# Substitutions in a minibinder against the nitrite reductase small subunit

The target is the nitrite reductase (NAD(P)H) small subunit from Actinomycetes.

Target sequence: MTIQDAPAVTLQIELSGAWLPVCEITRLTPGRGMAALLPDGRQAAVFLDRAGTPYAIDNRDPFTGAQVLSRGLLGSADGRPFVASPLLKQRFDLATGRCLDDDEVSVGVYPVRRA

Starting binder: QNESGYDIMEKEQVIKFLKEIEDAKKVVKDSPIALEMLNQMEAILKESLNKGKKVIISEKDMDKLITLAYELHKEVPGVLSGRKNKYSYDFYIQ

Predicted starting complex, target first:
């Protein structure tokens, strides 16, 4: 028997060449997003998919202008995870930021890692 | 400060959102529950319109819009997507 010995795992996102701590991974539930305020005033939406893979995208929904993508519904299409805006339901591929419902629209994607 | 983007929307985007709501009402005319939800969403957005290019929506009103959009989706899946059927969304993850 041993006391739990696992260090806290922090999700970090890369912004302008620097890795920034966002939250402990235990604060995220697969399927639920979290908004993180970045030093430059933007918001990132951070998610875990069913496999525990983290993603970070802009929190701003480009169809409404609202910072709401972290509150969206997660799903997958052909094995590719997406978030659907909670307002108008346009879907954004979590890996690429491309809108699955309008190929002229995308959101920013942030590199993300466990540390 | 407005660090949260859901407090400020562009007027053009609000008008487009209202158009989506108007179109959705035509689809759900046989559902009084769905119509009432759409009417409430419309009222919030119309009250928020002002002169100029930006519409300010309070955090409380944004929360209500999001709640109504979720409840509407449960009642009539996909009605606000406008361009996609309901089953193109797998809203359950794990």
């Amino acid at each position: 028997m041993t006391i739990q010995d696992a260090p806290a795992v922090t999700l970090q996102i890369e912004l302008s060449g620097a890795w920034l701590p966002v939250c402990e991974i235990t604060r995220l539930t697969p399927g639920r997003g979290m908004a993180a305020l970045l030093p430059d005033g933007r918001q990132a939406a951070v998610f875990l998919d069913r496999a525990g893979t983290p993603y970070a995208i802009d929190n701003r929904d480009p169809f409404t202008g609202a910072q709401v993508l972290s509150r969206g519904l997660l799903g997958s299409a052909d094995g590719r995870p997406f978030v659907a805006s909670p307002l108008l339901k346009q879907r954004f591929d979590l890996a690429t930021g491309r809108c699955l419902d309008d190929d002229e629209v995308s959101v920013g994607v942030y590199p993300v890692r466990r540390a | 400060q407005n660090e949260s983007g859901y407090d400020i929307m562009e007027k053009e985007q609000v008008i487009k959102f209202l158009k989506e709501i108007e179109d959705a009402k035509k689809v759900v005319k046989d559902s009084p529950i769905a119509l009432e939800m759409l009417n409430q969403m419309e009222a919030i957005l119309k009250e928020s319109l002002n002169k100029g290019k930006k519409v300010i929506i309070s955090e409380k009103d944004m929360d209500k819009l999001i709640t109504l959009a979720y409840e509407l989706h449960k009642e009539v899946p996909g009605v606000l997507s406008g361009r996609k059927n309901k089953y193109s969304y797998d809203f359950y993850i794990q």

All structures and outcomes here are computed predictions, and none has been checked by experiment.

## Glu10→His/Phe17→Leu/Asp63→Gln/Phe91→Leu

This mutant is predicted to lose affinity, so the starting design stays the parent. In the parent, Phe17 sits against target Thr64, Leu87 and Leu88, Asp63 pairs with target Arg71, Phe91 covers target Leu73 and Ala84, and Glu10 grazes target Thr64. The mutant cannot be placed reliably. Losing two rings and a salt bridge is a plausible cause, but no single substitution can be blamed.

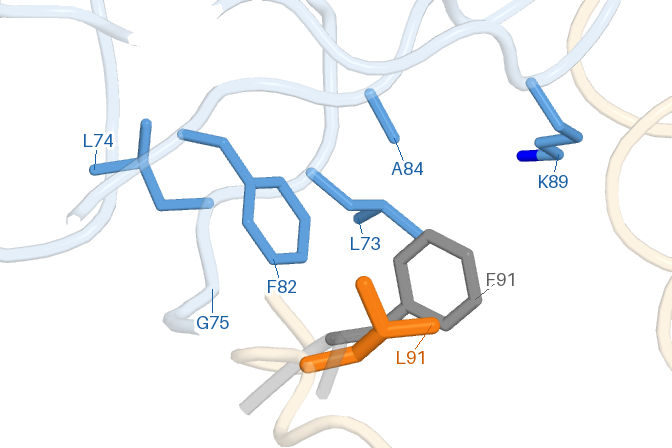
Phe91→Leu near target Leu73, Phe82 and Ala84, with the old side chain gray, the new one orange and target residues blue. In every panel, a dashed line is a polar contact in that particular model; the text goes by what most predictions agree on, which may be fewer bonds.

## Lys16→Tyr/Tyr70→His

The computed verdict on this pair is favorable, and it becomes the parent. In the binder's first helix, Lys16 has no lasting contact, whereas Tyr16 lies against target Phe63 and Leu88. In the third helix, His70 retains packing with target Leu73 and Pro86 but loses tyrosine's hydrogen bond to the target Arg71 backbone. The new aromatic contact probably outweighs that loss, though the two changes are not separated.

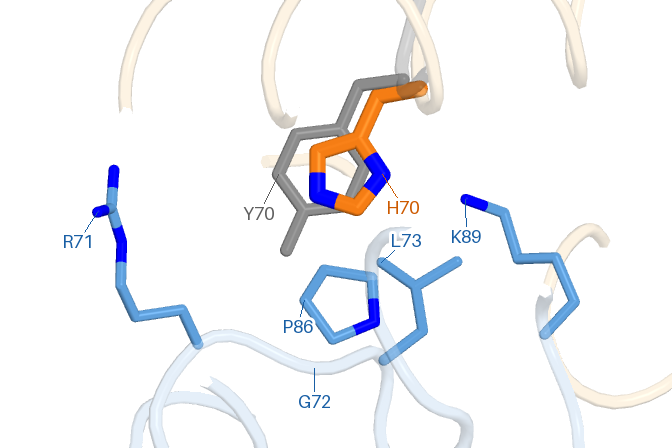
Tyr70→His beside target Arg71, Leu73 and Pro86.

## Asp7→Ser/Asp63→Ser/Ala69→Asp/Leu80→Ile

This mutant loses a great deal of predicted affinity, and the binder shifts position. Asp69 trades alanine's contact with target Leu87 for a salt bridge to target Lys89, while Ile80 leaves target Leu88. Ser7 lets go of target Gln67, and Ser63 offers target Arg71 only a hydrogen bond. The first helix also loses contacts along target Pro62 to Thr64. A carboxylate beside the leucines may be disruptive, but it is one suspect among four.

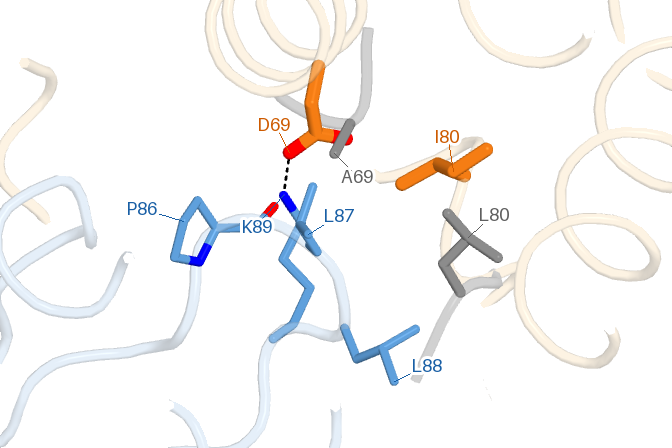
Ala69→Asp/Leu80→Ile around target Pro86, Leu87, Leu88 and Lys89.

## Phe17→Gln

The modelled effect of Phe17→Gln is to weaken binding. Glutamine still reaches target Thr64 and Leu88 but no longer Leu87, and a new salt bridge from binder Arg83 to target Asp101 does not compensate. A polar amide seems a poor substitute for the ring on this hydrophobic patch.

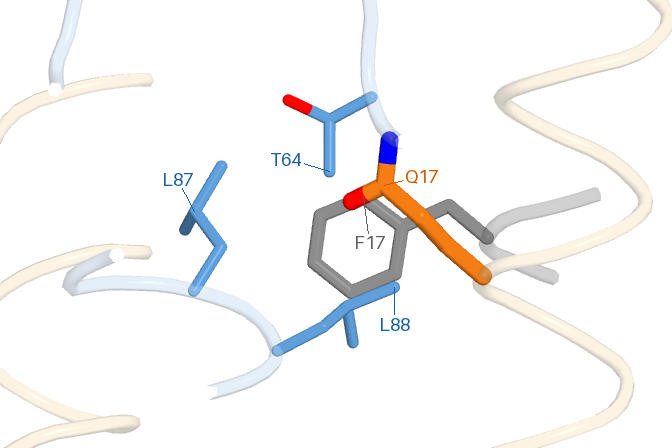
Phe17→Gln against target Thr64, Leu87 and Leu88.

## Glu3→Phe

With Glu3→Phe, predicted binding is greatly enhanced, and this mutant becomes the parent. Glu3, in the binder's N-terminal loop, has no stable partner, while phenylalanine settles onto target strand residues Ala35, Ala36, Leu37 and Gln43. Burying this mostly nonpolar surface is the likely source of the gain, which comes even as binder His70 loses its packing with target Leu73 and Pro86.

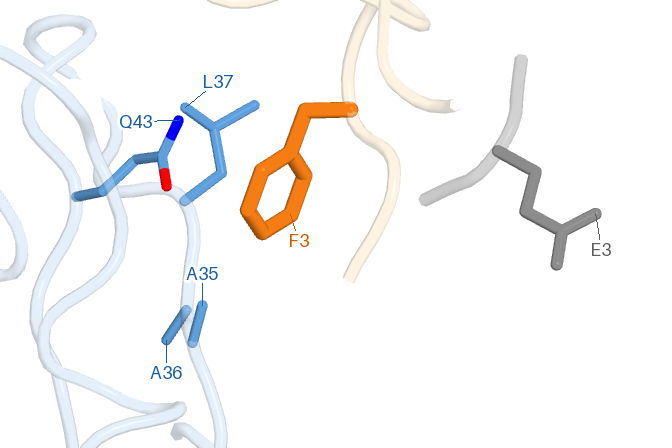
Glu3→Phe at target Ala35, Ala36, Leu37 and Gln43, with the old binder superimposed on the new pose.

## Gln13→Lys

Gln13→Lys is expected to keep about the parent's affinity and is not carried forward. Both residues contact target Thr64 and hydrogen-bond to the target Pro62 backbone, so either donor appears adequate. Elsewhere, binder Glu10 gains a salt bridge to target Arg60, and binder Tyr16 loses a hydrogen bond to target Gln90.

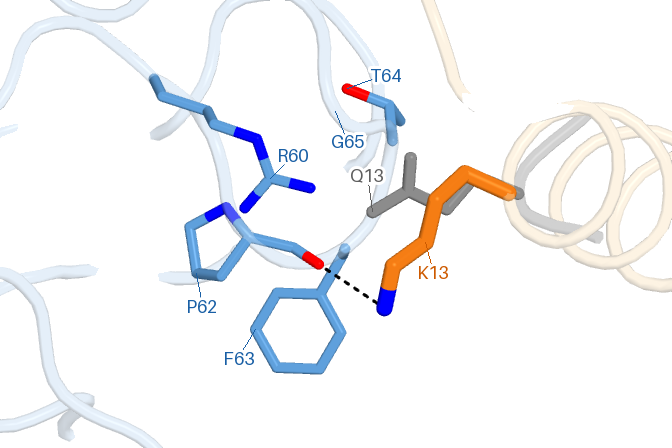
Gln13→Lys beside target Arg60, Pro62 and Thr64.

## Asp7→Gln/Gln13→Lys/Phe91→Tyr/Tyr92→Asn

The prediction for this set is beneficial, and all four substitutions enter the parent. The contacts do not explain why. Gln7 preserves the interactions with target Ala66 and Gln67, and Lys13 keeps its predecessor's contacts while bringing a like charge near target Arg60. Tyr91 holds target Leu73 and Ala84 but drops Phe82. Asn92 gives up tyrosine's packing and a main-chain hydrogen bond with target Leu74.

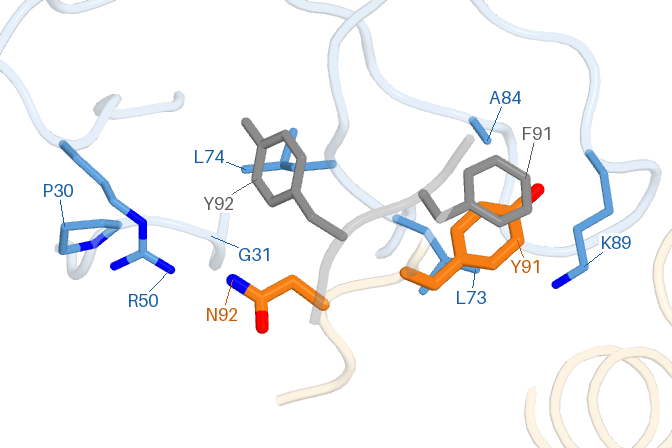
Phe91→Tyr/Tyr92→Asn near target Arg50, Leu73, Leu74 and Ala84.

## Ala69→Ser/Asp90→Lys

This mutant roughly keeps its modelled affinity, and the parent stands. Ser69 stays against target Leu87 and adds hydrogen bonds to target Lys89 and the backbone of target Pro86 and Leu87. Lys90 loses only a glancing contact with target Leu74. The new bonds may simply repay the cost of removing water from the hydroxyl.

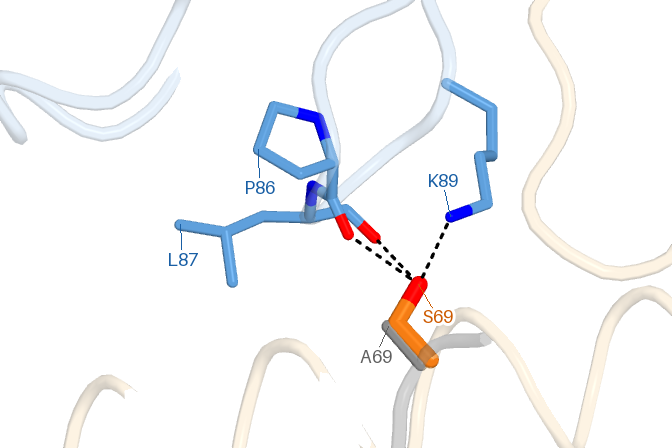
Ala69→Ser beside target Pro86, Leu87 and Lys89.

## Tyr87→Phe/Ile93→Arg

These substitutions leave predicted binding about as it is and are not retained. In the binder's C-terminal loop, Phe87 rests on target Ala84 and Arg91, where tyrosine only skims the arginine. Arg93 loses isoleucine's faint contact with target Leu73, and binder Tyr91 moves from target Leu73 and Ala84 to Gly31. The loop seems to exchange contacts without net gain.

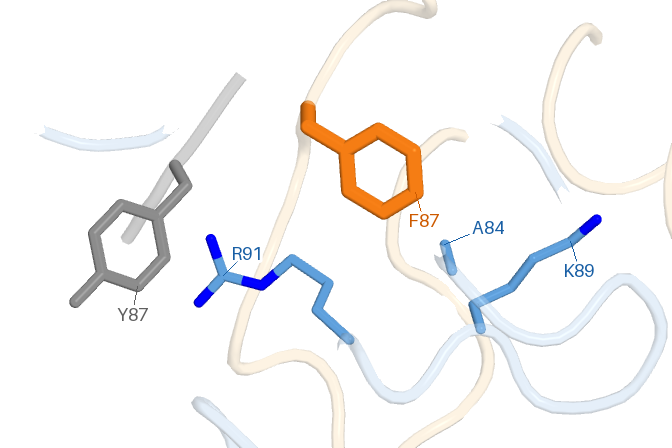
Tyr87→Phe near target Ala84, Lys89 and Arg91, with the old binder superimposed on the new pose.

## Glu10→Tyr/His70→Tyr/Asn92→Glu/Gln94→His

Here computed binding is diminished. Tyr10 and Glu92 lose marginal contacts, and Tyr70 only brushes target Leu73 and Lys89 without recovering its original hydrogen bond. His94 gains packing with target Arg32, while binder Tyr91 leaves target Ala84. These small changes offer no clear explanation.

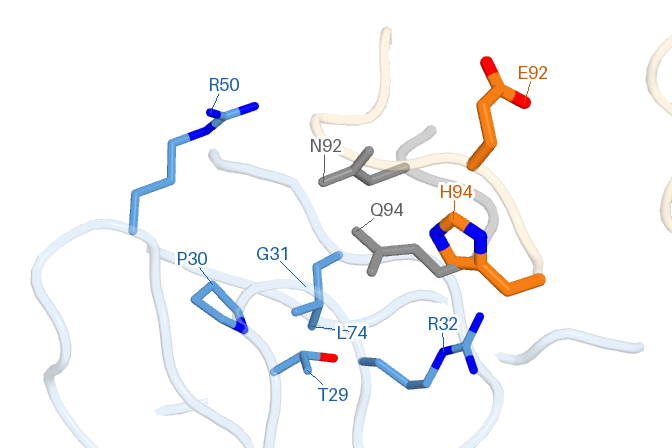
Gln94→His/Asn92→Glu near target Pro30, Arg32, Arg50 and Leu74.

## Met9→Phe/Ser81→Val

This pair is predicted to cost affinity. On the binder's first strand, Phe9 keeps methionine's contacts with target Thr64 and Ala66 and adds Gly65, but binder Met62 comes away from target Ala66, Val68 and Leu87. Val81 merely grazes target Lys89, against which serine packs. Crowding by the rigid ring or a poorer loop fit could each contribute.

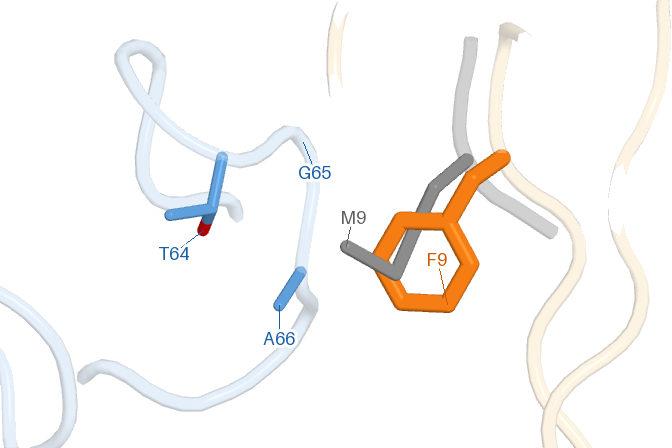
Met9→Phe over target Thr64, Gly65 and Ala66.

## Ser81→Asn

Ser81→Asn comes out as inconsequential in the prediction, so serine stays. Asparagine maintains the packing with target Lys89 and adds hydrogen bonds to that residue's backbone and to target Asp101, while binder Tyr91 slips off target Leu73. Competition with water may again limit what extra hydrogen bonds are worth.

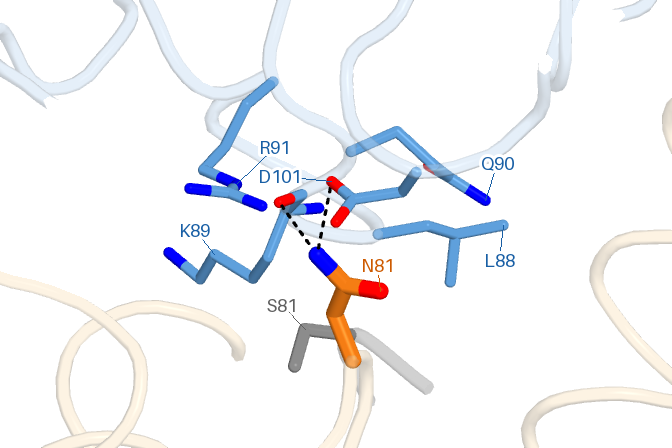
Ser81→Asn beside target Lys89, Gln90 and Asp101.

## Glu20→Lys/Ser48→Lys

This mutant holds about the same predicted affinity and is not adopted. Lys20 leans on target Leu88 just as glutamate does, suggesting that the contact depends on the aliphatic stem more than the charge. Position 48, in the binder's second helix, has no persistent target contact in either form.

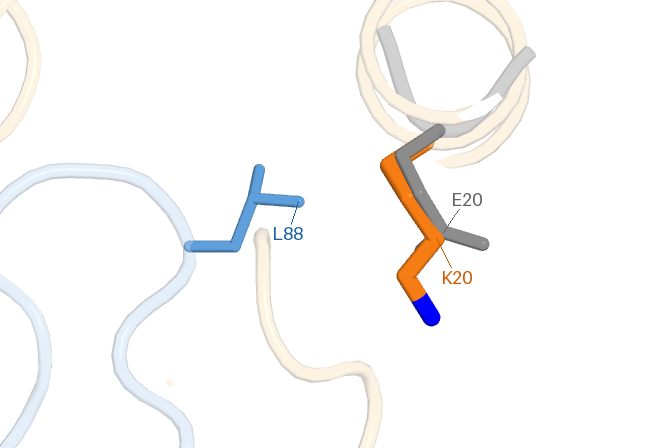
Glu20→Lys against target Leu88.

## Tyr16→Leu/Phe17→Val/Glu59→Gln/Tyr89→Phe

Together these weaken modelled binding. Leu16 no longer reaches target Phe63 or Leu88, and Val17 retains only target Thr64. Phe89 switches from target Arg91 to Phe82, while Gln59 remains at the fringe of target Arg71. Uncovering the target's leucine pair is the likeliest cause, especially as binder Ile66 also leaves target Leu87.

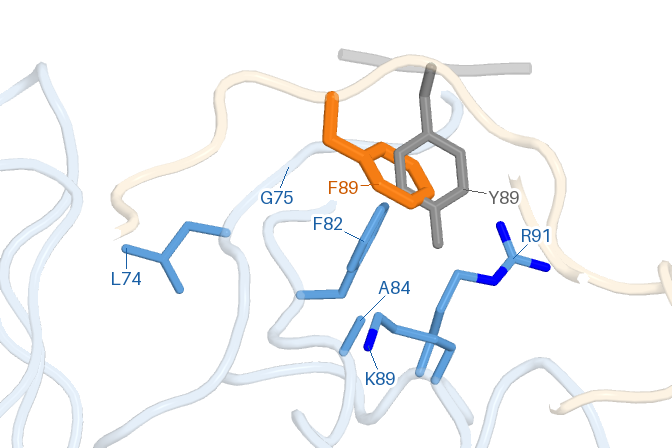
Tyr89→Phe near target Phe82, Ala84 and Arg91.

## Phe17→Trp/Met62→Gln/Arg83→Gln/Tyr87→Leu

With this set, predicted binding is sharply diminished. Trp17 touches the same residues as phenylalanine, but binder Met9 loses target Thr64 and binder Glu20 loses target Leu88, perhaps displaced by the larger ring. Gln62 keeps only target Val68 of methionine's three partners, Gln83 leaves target Arg91, and Leu87 of the binder stays peripheral. Excess bulk and added polarity near the hydrophobic patch may both matter.

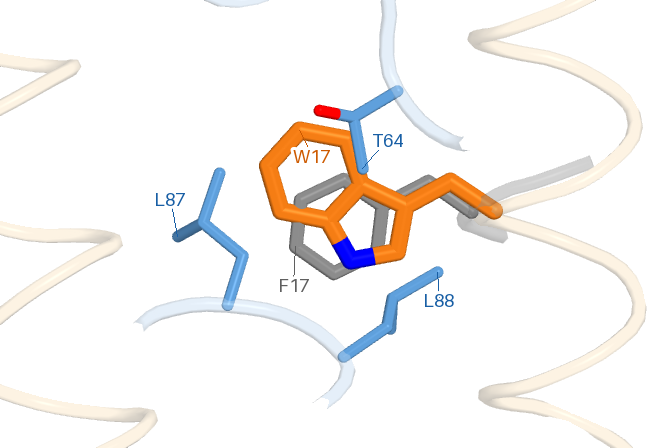
Phe17→Trp against target Thr64, Leu87 and Leu88.

## Met62→Ile

Met62→Ile is expected to roughly match the parent's affinity, and methionine stays. The shorter isoleucine only skims target Ala66, Val68 and Arg71 and misses target Leu87. Close packing here therefore seems dispensable, which cautions against blaming the earlier losses on those contacts alone.

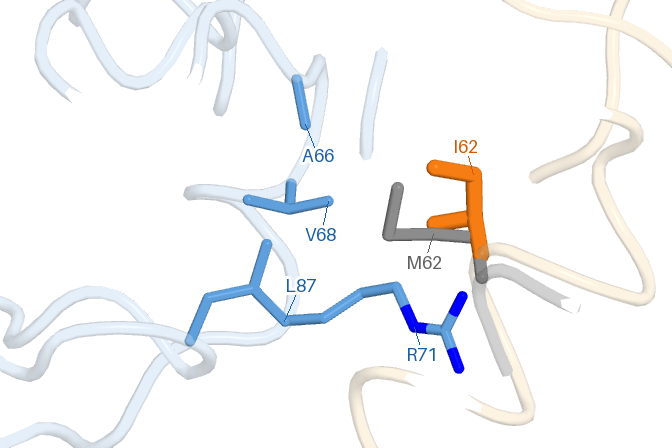
Met62→Ile near target Ala66, Val68, Arg71 and Leu87.

## Glu10→Pro

The computed verdict on Glu10→Pro is neutral, and the parent is unchanged. Glutamate lightly touches target Arg60, and proline is similarly loose against target Arg60, Thr64 and Gly65. The position appears to contribute little, tolerating even a residue that strands usually disfavor.

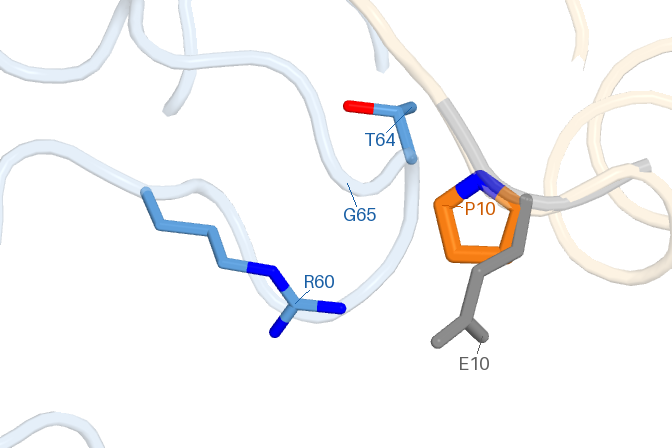
Glu10→Pro near target Arg60, Thr64 and Gly65.

## The final design and what the target wants

The best design is the Asp7→Gln/Gln13→Lys/Phe91→Tyr/Tyr92→Asn mutant, which also inherits Lys16→Tyr/Tyr70→His and Glu3→Phe. It is predicted to bind far better than the start, with a confidently modelled interface.

Final binder: QNFSGYQIMEKEKVIYFLKEIEDAKKVVKDSPIALEMLNQMEAILKESLNKGKKVIISEKDMDKLITLAHELHKEVPGVLSGRKNKYSYDYNIQ

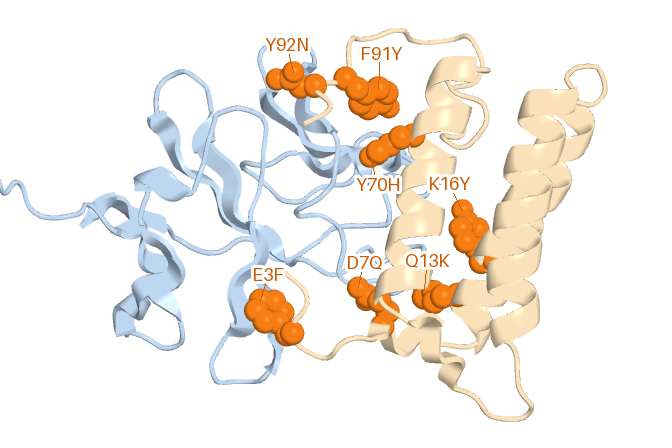
The final complex, with the target pale blue, the binder pale orange and side chains that differ from the start as orange spheres.

The predictions favor aromatic cover on two hydrophobic surfaces. Binder Phe3 on target Ala35 to Leu37 gives the clearest single gain. Binder Phe17 covers target Thr64, Leu87 and Leu88, and binder Tyr16 extends that cover to target Phe63, although its value is seen only in combinations.

Around these, the favored design has nonpolar binder residues Met9, Met62 and Ile66, a small side chain at binder position 69, and binder Leu80 against target Leu88. It also keeps backbone-directed hydrogen bonds from binder positions 7 and 13, and an acidic residue at binder position 63 facing target Arg71.

The predictions argue against a polar residue at binder position 17. Less certainly, since the evidence comes from combined substitutions, they disfavor shrinking or enlarging that ring, a charge at binder position 69, a ring at binder position 9 and removal of binder Asp63. Additional hydrogen bonds and salt bridges bring little predicted benefit compared with well-fitted hydrophobic packing.